# Side-chain changes in a minibinder for salicylate hydroxylase

The target is salicylate hydroxylase, a flavin enzyme that converts salicylate to catechol. The site combines a lysine-rich helical surface with a neighbouring patch of strands and loops.

Target sequence: MKKMKIAVIGAGIGGLTTAGLLYQTGHDVKVYEKRNNLDQVGSGLGIGSNVLKALKPYKMAYAIEQEGQPLRKMELRSNLNEFLNTLKMDQNDEENITIHRNVLHEILKTHVPYERIHLDHKLKETKQNADSVRLYFENGVEEQFDLVIAADGLNSTLRKQIYPKSTPKYAGYTCFRGVVKESLPIDKHTALEYWGHKGRFGIVPLKDDEIYWFCTMTAKENDLQYKSFEKPHLQAYFNQFPEEVRKILDAQEETGILHHDIYDINPLKSFVSGRVVLLGDAAHATTPNMGQGAGQAIEDAVTLTNLMNEKPIDAALNRYDKLRVKHTKKVILKSRKIGKSGQVSSTLKIKLRNKALKTKSSKSLSKKVKFLQKAKLK

Starting binder sequence: MDWDELFQDPNIRRALRRLIPVAQELLREAKRKYRRYRRKGDRRKARYYKALVNEFQEAIKFLRYLLE

Co-folded model of the target and the binder:
């Protein structure tokens, strides 16, 4: 096994996981983060059983499992509280969890020595030689590496350098999110989504009576109406939604409300260019409708690390590319379909969709979850 | 959060496939009524049925997209 000098660009979930795994396997790893801190915004994440299983050989799953809330069911309702359908998550003795983003990030950070994380290092450009990459940071630092992992997110500098035409694509809807501590009369292992003509509202239980919530509204990009939305506007907007939605918005503090327009990217044909490897949102940013972003980044990291342990670097990168490009393309396209299905506002389209959704379906859904669980990690 | 499996469910897909012919029949009726009232010079009803034609066309496209 050849030890390499590796740069990881970005200290998000994907970057820290990759750095932790590669450091544990004996590589010389440095993480570069453009911000002057590692603070994470308050949100919730779903972590699949397959992701936890993939992390177990590296002793990174236990803390995540301990701080997670088991997720056993997802339930879909109309905005008038009419039951539409359900997805059960426990049919194969496999347990999915939900976890606060900050908690997951802190756990992953413990696997990277503090002195290996370099803040205030915004990447300016790179230059590649046959088997090395020189990084140039906006702060004037430059350094050469054997391998560079681009975990620098939706607006990746490295993706733009490799694929100048790959820019974030607006999904057609905006999103608000938050986390509250509130006891609701809902099952603590069930995530809820309400779909209506005005948009969607999701409720995701976390550990210790915390609740991650989100909503999405069809909107033009950079719509000034929504940029000015505050707590009272959200309360008015969703006042016809079930009582649980209103209680959550009432409990939410203004400073904890996050607003983002939703973007993804078109599927890329390759995540590898010489010794630069795209990972996470830098490679395959998705709309959040499948809740798979963090899990896909962790799968990238484990896949790359496993292959580098077993193969020479060129063979490892080639196999990583074949496995991850194919799988993440499916994730992007399926997430787009869910978003388009949930963001319809036409009365006719809603009636037809809801009529189709109300058919009994629970037994076949367990088979379809397996595509996510069978992602090849070697 | 992972609703993609709903549109892969055979029962839901069958329901979507059954709804398309229903929407197509309504579209054909709306088209016939649009032409009828257009010929009669009833602009109010012609506009109403033209809007229904567009709405059913868009609904059929939407249902087909869910099946892709």
């Amino acid at each position: 096994m050849k030890k390499m000098k590796i740069a990881v660009i970005g200290a998000g979930i994907g970057g820290l996981t990759t750095a932790g795994l590669l450091y544990q396997t004996g590589h010389d790893v440095k993480v570069y983060e453009k911000r002057n801190n590692l603070d994470q915004v308050g949100s919730g994440l779903g972590i699949g059983s397959n992701v936890l299983k993939a992390l177990k050989p590296y002793k990174m799953a236990y803390a995540i499992e301990q701080e997670g809330q088991p997720l056993r069911k997802m339930e879909l309702r109309s905005n008038l509280n009419e039951f539409l359908n359900t997805l059960k998550m426990d049919q194969n003795d496999e347990e999915n969890i939900t976890i606060h983003r900050n908690v997951l990030h802190e756990i992953l950070k413990t696997h990277v020595p503090y002195e290996r994380i370099h803040l205030d290092h915004k990447l300016k450009e790179t230059k590649q030689n046959a088997d090395s990459v020189r990084l140039y940071f906006e702060n004037g630092v430059e350094e050469q590496f054997d391998l560079v992992i681009a975990a620098d997110g939706l607006n990746s500098t490295l993706r733009k350098q490799i694929y100048p035409k790959s820019t974030p694509k607006y999904a057609g809807y905006t999103c608000f999110r938050g986390v509250v501590k509130e006891s609701l009369p809902i099952d603590k292992h069930t995530a809820l989504e309400y779909w209506g003509h005005k948009g969607r509202f999701g409720i995701v239980p976390l550990k210790d009576d915390e609740i991650y919530w989100f909503c999405t509204m069809t909107a033009k990009e950079n719509d000034l109406q929504y940029k000015s939305f505050e707590k009272p506007h959200l309360q008015a907007y969703f006042n016809q939604f079930p009582e649980e939605v209103r209680k959550i918005l009432d409990a939410q503090e203004e400073t904890g409300i996050l607003h983002h327009d939703i973007y993804d990217i078109n599927p890329l044909k390759s995540f590898v260019s010489g010794r630069v490897v795209l990972l996470g949102d830098a490679a395959h940013a998705t709309t959040p409708n499948m809740g798979q972003g963090a899990g896909q980044a962790i799968e990238d990291a484990v896949t790359l690390t496993n292959l580098m342990n077993e193969k020479p670097i060129d063979a490892a990168l080639n196999r990583y590319d074949k496995l991850r490009v194919k799988h993440t393309k499916k994730v992007i396209l399926k997430s787009r379909k869910i978003g388009k299905s949930g963001q319809v506002s036409s009365t006719l389209k809603i009636k037809l969709r809801n009529k189709a959704l109300k058919t009994k379906s629970s037994k076949s859904l367990s088979k379809k979850v397996k595509f996510l669980q069978k992602a090849k990690l070697k | 959060m992972d609703w993609d499996e709903l549109f892969q469910d055979p029962n839901i897909r069958r329901a979507l496939r059954r709804l398309i012919p229903v929407a197509q029949e309504l579209l054909r009726e709306a088209k016939r009524k649009y032409r009828r009232y257009r010929r009669k010079g009833d602009r109010r009803k012609a506009r109403y049925y033209k809007a229904l034609v567009n709405e059913f066309q868009e609904a059929i496209k939407f249902l087909r997209y869910l099946l892709e």

The 68-residue binder met this site with an N-terminal loop and two helices. All structures and binding effects described here come from prediction, not experiment.

## 1. F7Y

Phe7, in the binder's N-terminal loop, rested against the target's Ser341 and Leu357. Bearing F7Y, the binder was predicted to bind more strongly, and it became the best design so far.

Tyr7 kept both contacts, reached the target's Lys337 and Ile338, and hydrogen-bonded to Ser341. The added hydroxyl probably supplied a polar partner while preserving the ring's packing. Nearby contacts shifted too: the binder's Trp3 lost its hydrogen bond to the target's Glu193 but reached Met290.

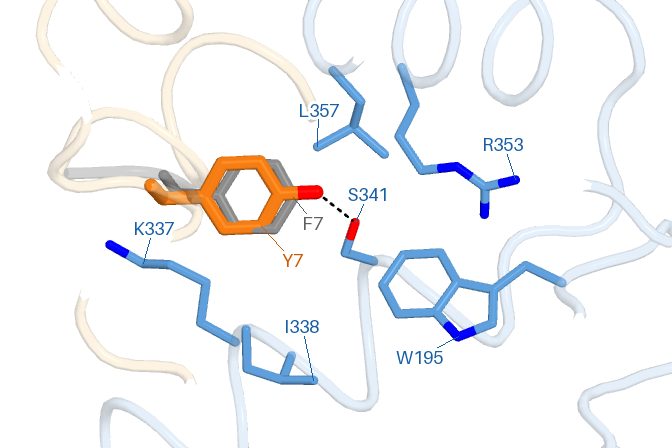
F7Y, with the old side chain gray, the new one orange, and target residues including Ile338, Ser341 and Leu357 blue. Only one of the repeated predictions is pictured each time, with dashes for its possible hydrogen bonds; a bond that most other predictions lack is treated as absent in the text.

## 2. L6K and L16M

The binder's loop residue Leu6 touched the target's Leu76, Ile338 and Leu357, while Leu16 in helix 1 touched Ala356. Under L6K and L16M, predicted affinity fell sharply.

No reliable bound arrangement emerged. A charged lysine among three hydrophobic side chains was a plausible cause, although L16M may have contributed.

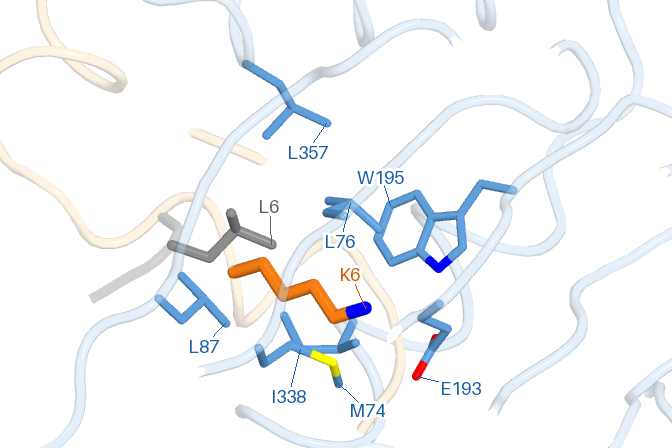
L6K, overlaid on the earlier pose, with target Leu76, Ile338 and Leu357.

## 3. Q8D

Gln8, in the binder's N-terminal loop, had no consistent target partner. The Q8D mutant was predicted to perform on par with the best design so far and was not kept.

Asp8 formed a salt bridge with the target's Lys334, but the binder's Asp4 lost its own bridge to that lysine. One ion pair apparently replaced another, with little net benefit.

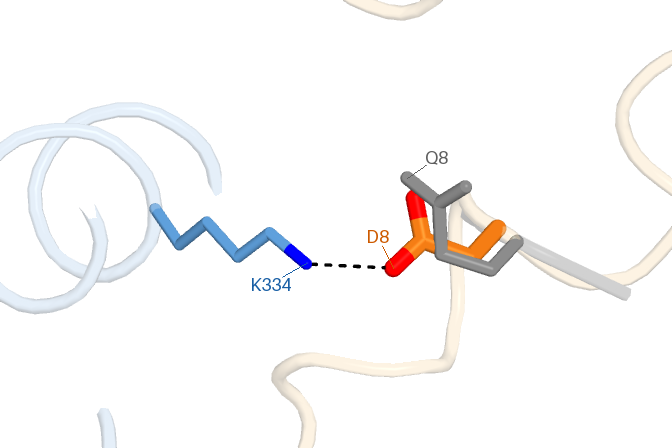
Q8D with target Lys334.

## 4. L66D

Leu66, near the end of the binder's helix 2, hydrogen-bonded through its backbone to the target's Lys337. The prediction flagged L66D for a large affinity loss.

The mutant could not be placed confidently. Acid near lysine might look attractive, but aspartate favors helices poorly and removes hydrophobic bulk, which may have disturbed the helix end.

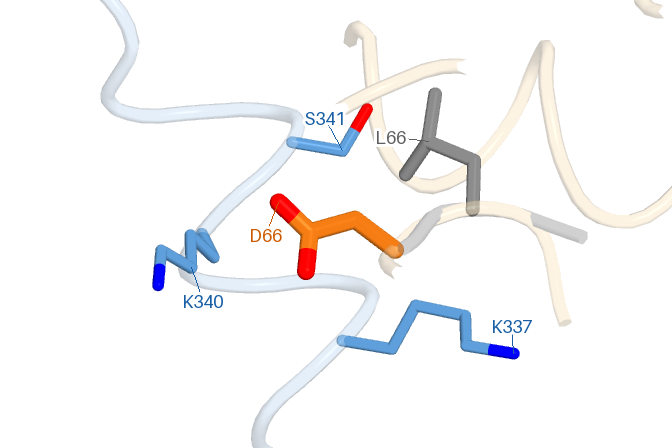
L66D, overlaid on the earlier pose, with target Lys337, Lys340 and Ser341.

## 5. L19F and L67F

The binder's Leu19, in helix 1, lay against the target's Leu352, and Leu67, in helix 2, only grazed Lys337. Carrying L19F and L67F, the modelled complex appeared far less stable than that of the best design so far.

Its binding mode was uncertain. Either rigid ring could have crowded the interface or the binder's own helices.

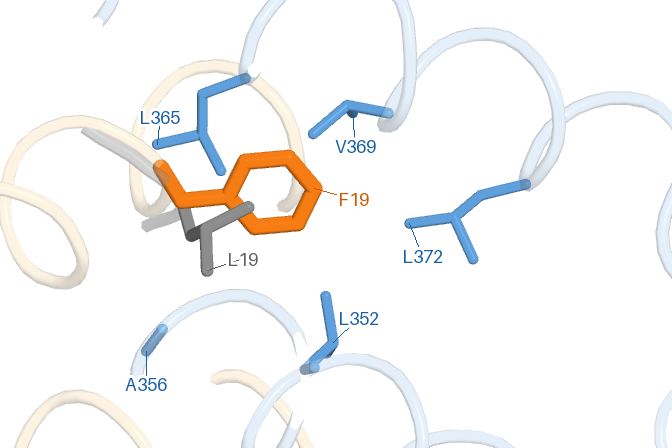
L19F, overlaid on the earlier pose, with target Leu352, Ala356 and Leu365.

## 6. E68K

The binder's last residue, Glu68, made a backbone hydrogen bond to the target's Lys337. Bearing E68K, the binder had essentially unchanged predicted strength, and the change was not retained.

Lys68 made the same bond. Reversing the charge probably mattered little because the contact used the main chain.

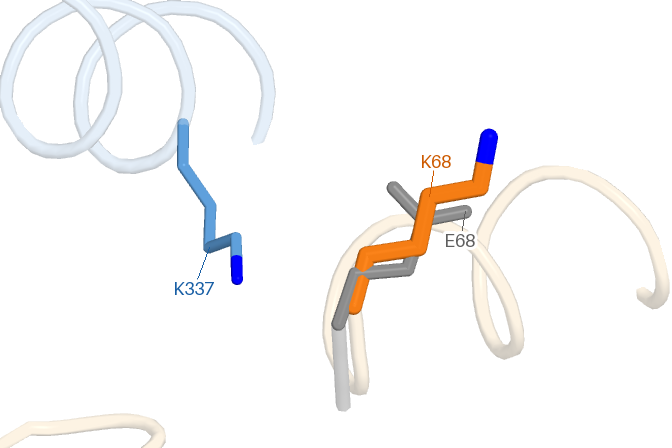
E68K with target Lys337.

## 7. L26I and L66K

Leu26, in the binder's helix 1, touched the target's Gln373, and Leu66 made its backbone bond to Lys337. Under L26I and L66K, computed affinity moved steeply downward.

No dependable pose was found. Both charges had now fared badly at position 66, suggesting that leucine's nonpolar bulk mattered, though L26I could share responsibility here.

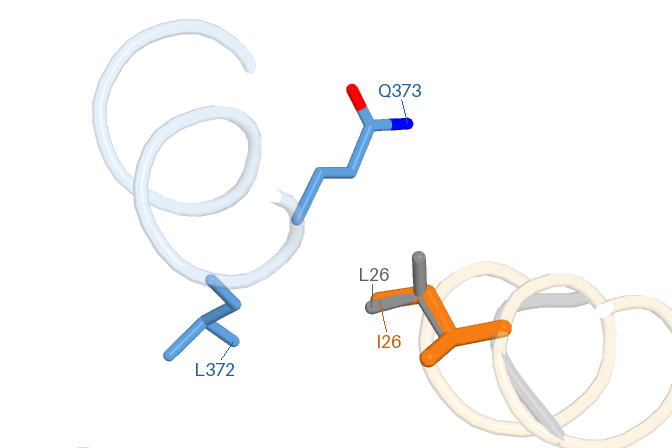
L26I, overlaid on the earlier pose, with target Leu372 and Gln373.

## 8. I12L and L66I

The binder's Ile12, in helix 1, sat against the target's Ala356 and Leu357, while Leu66 in helix 2 bonded to Lys337. The I12L and L66I mutant was predicted to perform far worse than the best design so far.

Its placement was unresolved. Both changes preserved size and hydrophobicity, pointing to side-chain shape, but this pair alone could not show which position mattered.

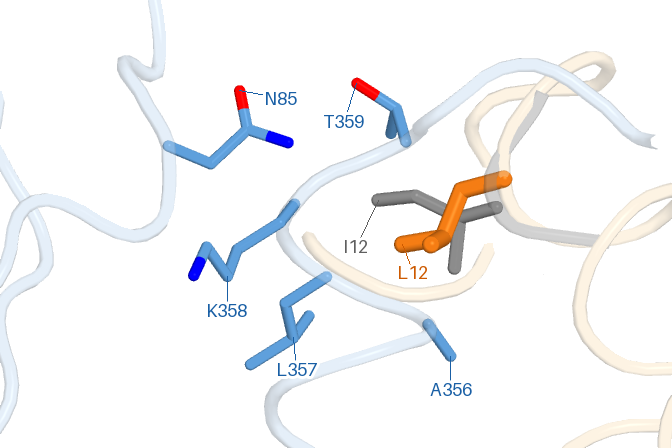
I12L, overlaid on the earlier pose, with target Ala356, Leu357 and Thr359.

## 9. I12L

This mutant changed only the binder's Ile12, the neighbour of the target's Ala356 and Leu357. I12L was flagged for a large loss of predicted affinity.

Again there was no trustworthy pose. I12L alone could therefore account for the previous result, leaving L66I's effect unknown. Leucine branches one carbon farther from the backbone than isoleucine, and that shape may have fitted poorly.

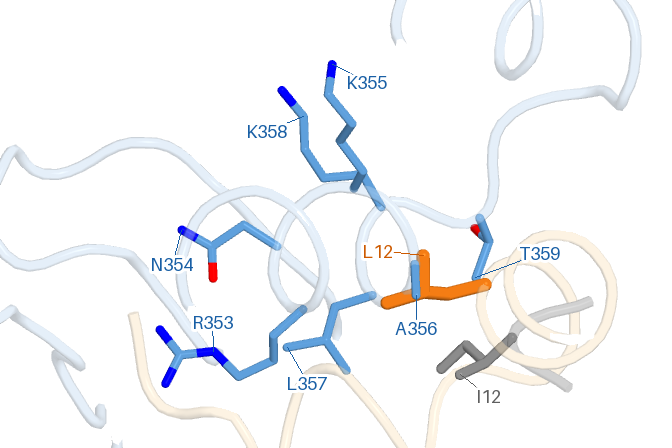
I12L, overlaid on the earlier pose, with target Lys355, Ala356 and Leu357.

## 10. R18G and L63R

Arg18, in the binder's helix 1, just brushed the target's Ser362 and Leu365, while Leu63 in helix 2 contacted Leu352. Carrying R18G and L63R, the complex appeared much less stable in the prediction.

The model settled on no clear arrangement. Glycine could have loosened helix 1, and arginine brought charge to a hydrophobic contact; their effects could not be separated.

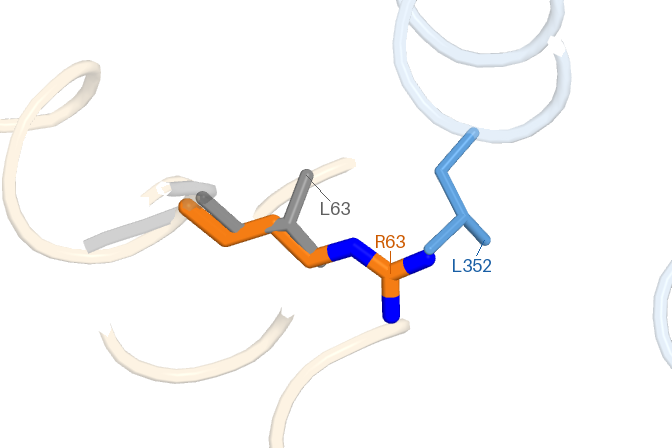
L63R, overlaid on the earlier pose, with target Leu352.

## 11. Y65T

Tyr65, in the binder's helix 2, lay against the target's Lys337 and Lys340. Bearing Y65T, the binder was expected to bind far less strongly.

Its position on the target became uncertain. An aromatic ring can cover the long carbon stems of lysines, whereas threonine was probably too short and less suited to a helix.

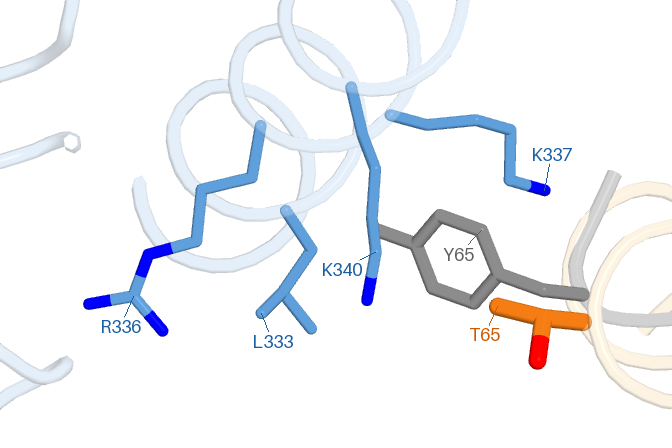
Y65T, overlaid on the earlier pose, with target Lys337 and Lys340.

## 12. E5D and F62W

The binder's loop residue Glu5 had no persistent target contact, and Phe62 in helix 2 nestled against the target's Ser341, Val344, Lys349 and Arg353. Under E5D and F62W, predicted affinity moved downward, so neither was kept.

Asp5 touched the target's Lys368 and Phe371 and took over the Lys334 salt bridge from the binder's Asp4. Trp62 lost Ser341 but retained the other partners. The larger ring may have fitted less well, although neither change was tested alone.

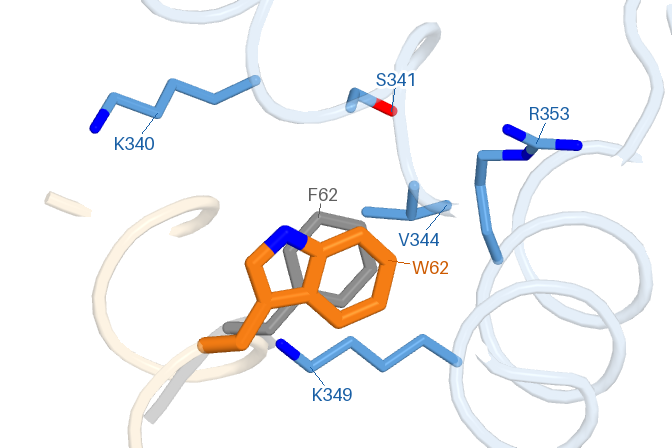
F62W with target Ser341, Val344, Lys349 and Arg353.

## 13. W3M and A59G

The binder's loop residue Trp3 contacted the target's Met74, Leu76, Leu87, Glu193, Trp195, Met290 and Ile338. Ala59, in helix 2, touched the target's Leu348. The W3M and A59G mutant performed far worse in the prediction than the best design so far.

No convincing pose remained. Methionine probably could not fill the broad indole's space, while glycine removed a methyl contact and may have weakened the helix. Either could have been responsible.

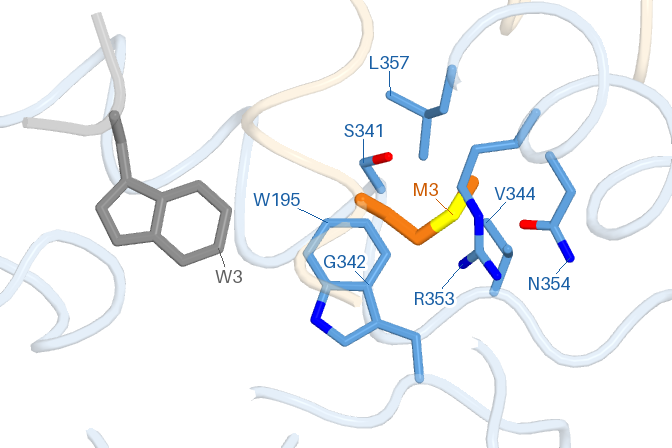
W3M, overlaid on the earlier pose, with target residues including Trp195, Ser341 and Leu357.

## 14. D4S and I12V

The binder's loop residue Asp4 formed a salt bridge with the target's Lys334, and Ile12 in helix 1 touched Ala356 and Leu357. D4S and I12V were flagged for a predicted affinity gain, and this mutant became the best design so far.

Ser4 gave up the bridge and contacted the target's Met290, while Val12 kept only Leu357. The binder's Asp2 gained a backbone-to-backbone hydrogen bond with Met290, and its Met1 reached the target's Leu192 and Glu193. Serine may have let the loop settle differently, and valine, unlike leucine, retained isoleucine's branching next to the backbone. Neither change could be credited alone.

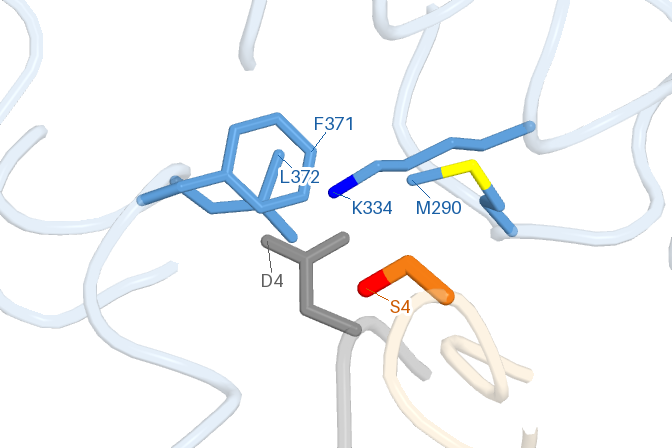
D4S with target Met290, Lys334 and Phe371.

## 15. The resulting design and what the target favors

The best design overall carried F7Y, D4S and I12V. It was predicted to bind far better than the starting binder, with a confidently modelled interface.

Final binder sequence: MDWSELYQDPNVRRALRRLIPVAQELLREAKRKYRRYRRKGDRRKARYYKALVNEFQEAIKFLRYLLE

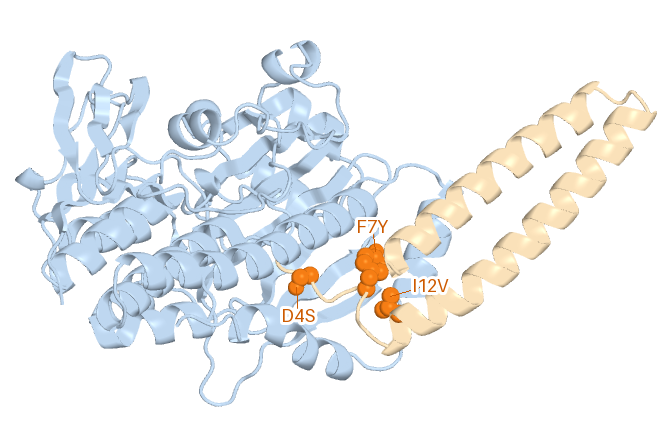
The final complex, with the target pale blue, the binder pale orange, and side chains differing from the start as orange spheres.

In the binder's N-terminal loop, the predictions favored tyrosine at position 7, packing while hydrogen-bonding to the target's Ser341. Paired changes also supported keeping the large Trp3 and nonpolar Leu6. Serine at binder position 4 accompanied a backbone bond to the target's Met290. Extra acids near the target's Lys334 merely exchanged partners, and the binder's Glu5 held that salt bridge in the final model.

Along the binder's helices, the predictions favored beta-branched valine or isoleucine at position 12, and Tyr65 against the target's lysines. They also supported retaining Leu66 and, less directly, Leu19, Ala59, Phe62 and Leu63, while position 68 tolerated either charge. They argued most clearly against leucine at 12, threonine at 65 and aspartate at 66, and more tentatively against charges at hydrophobic contacts, bulkier rings and glycine within the helices.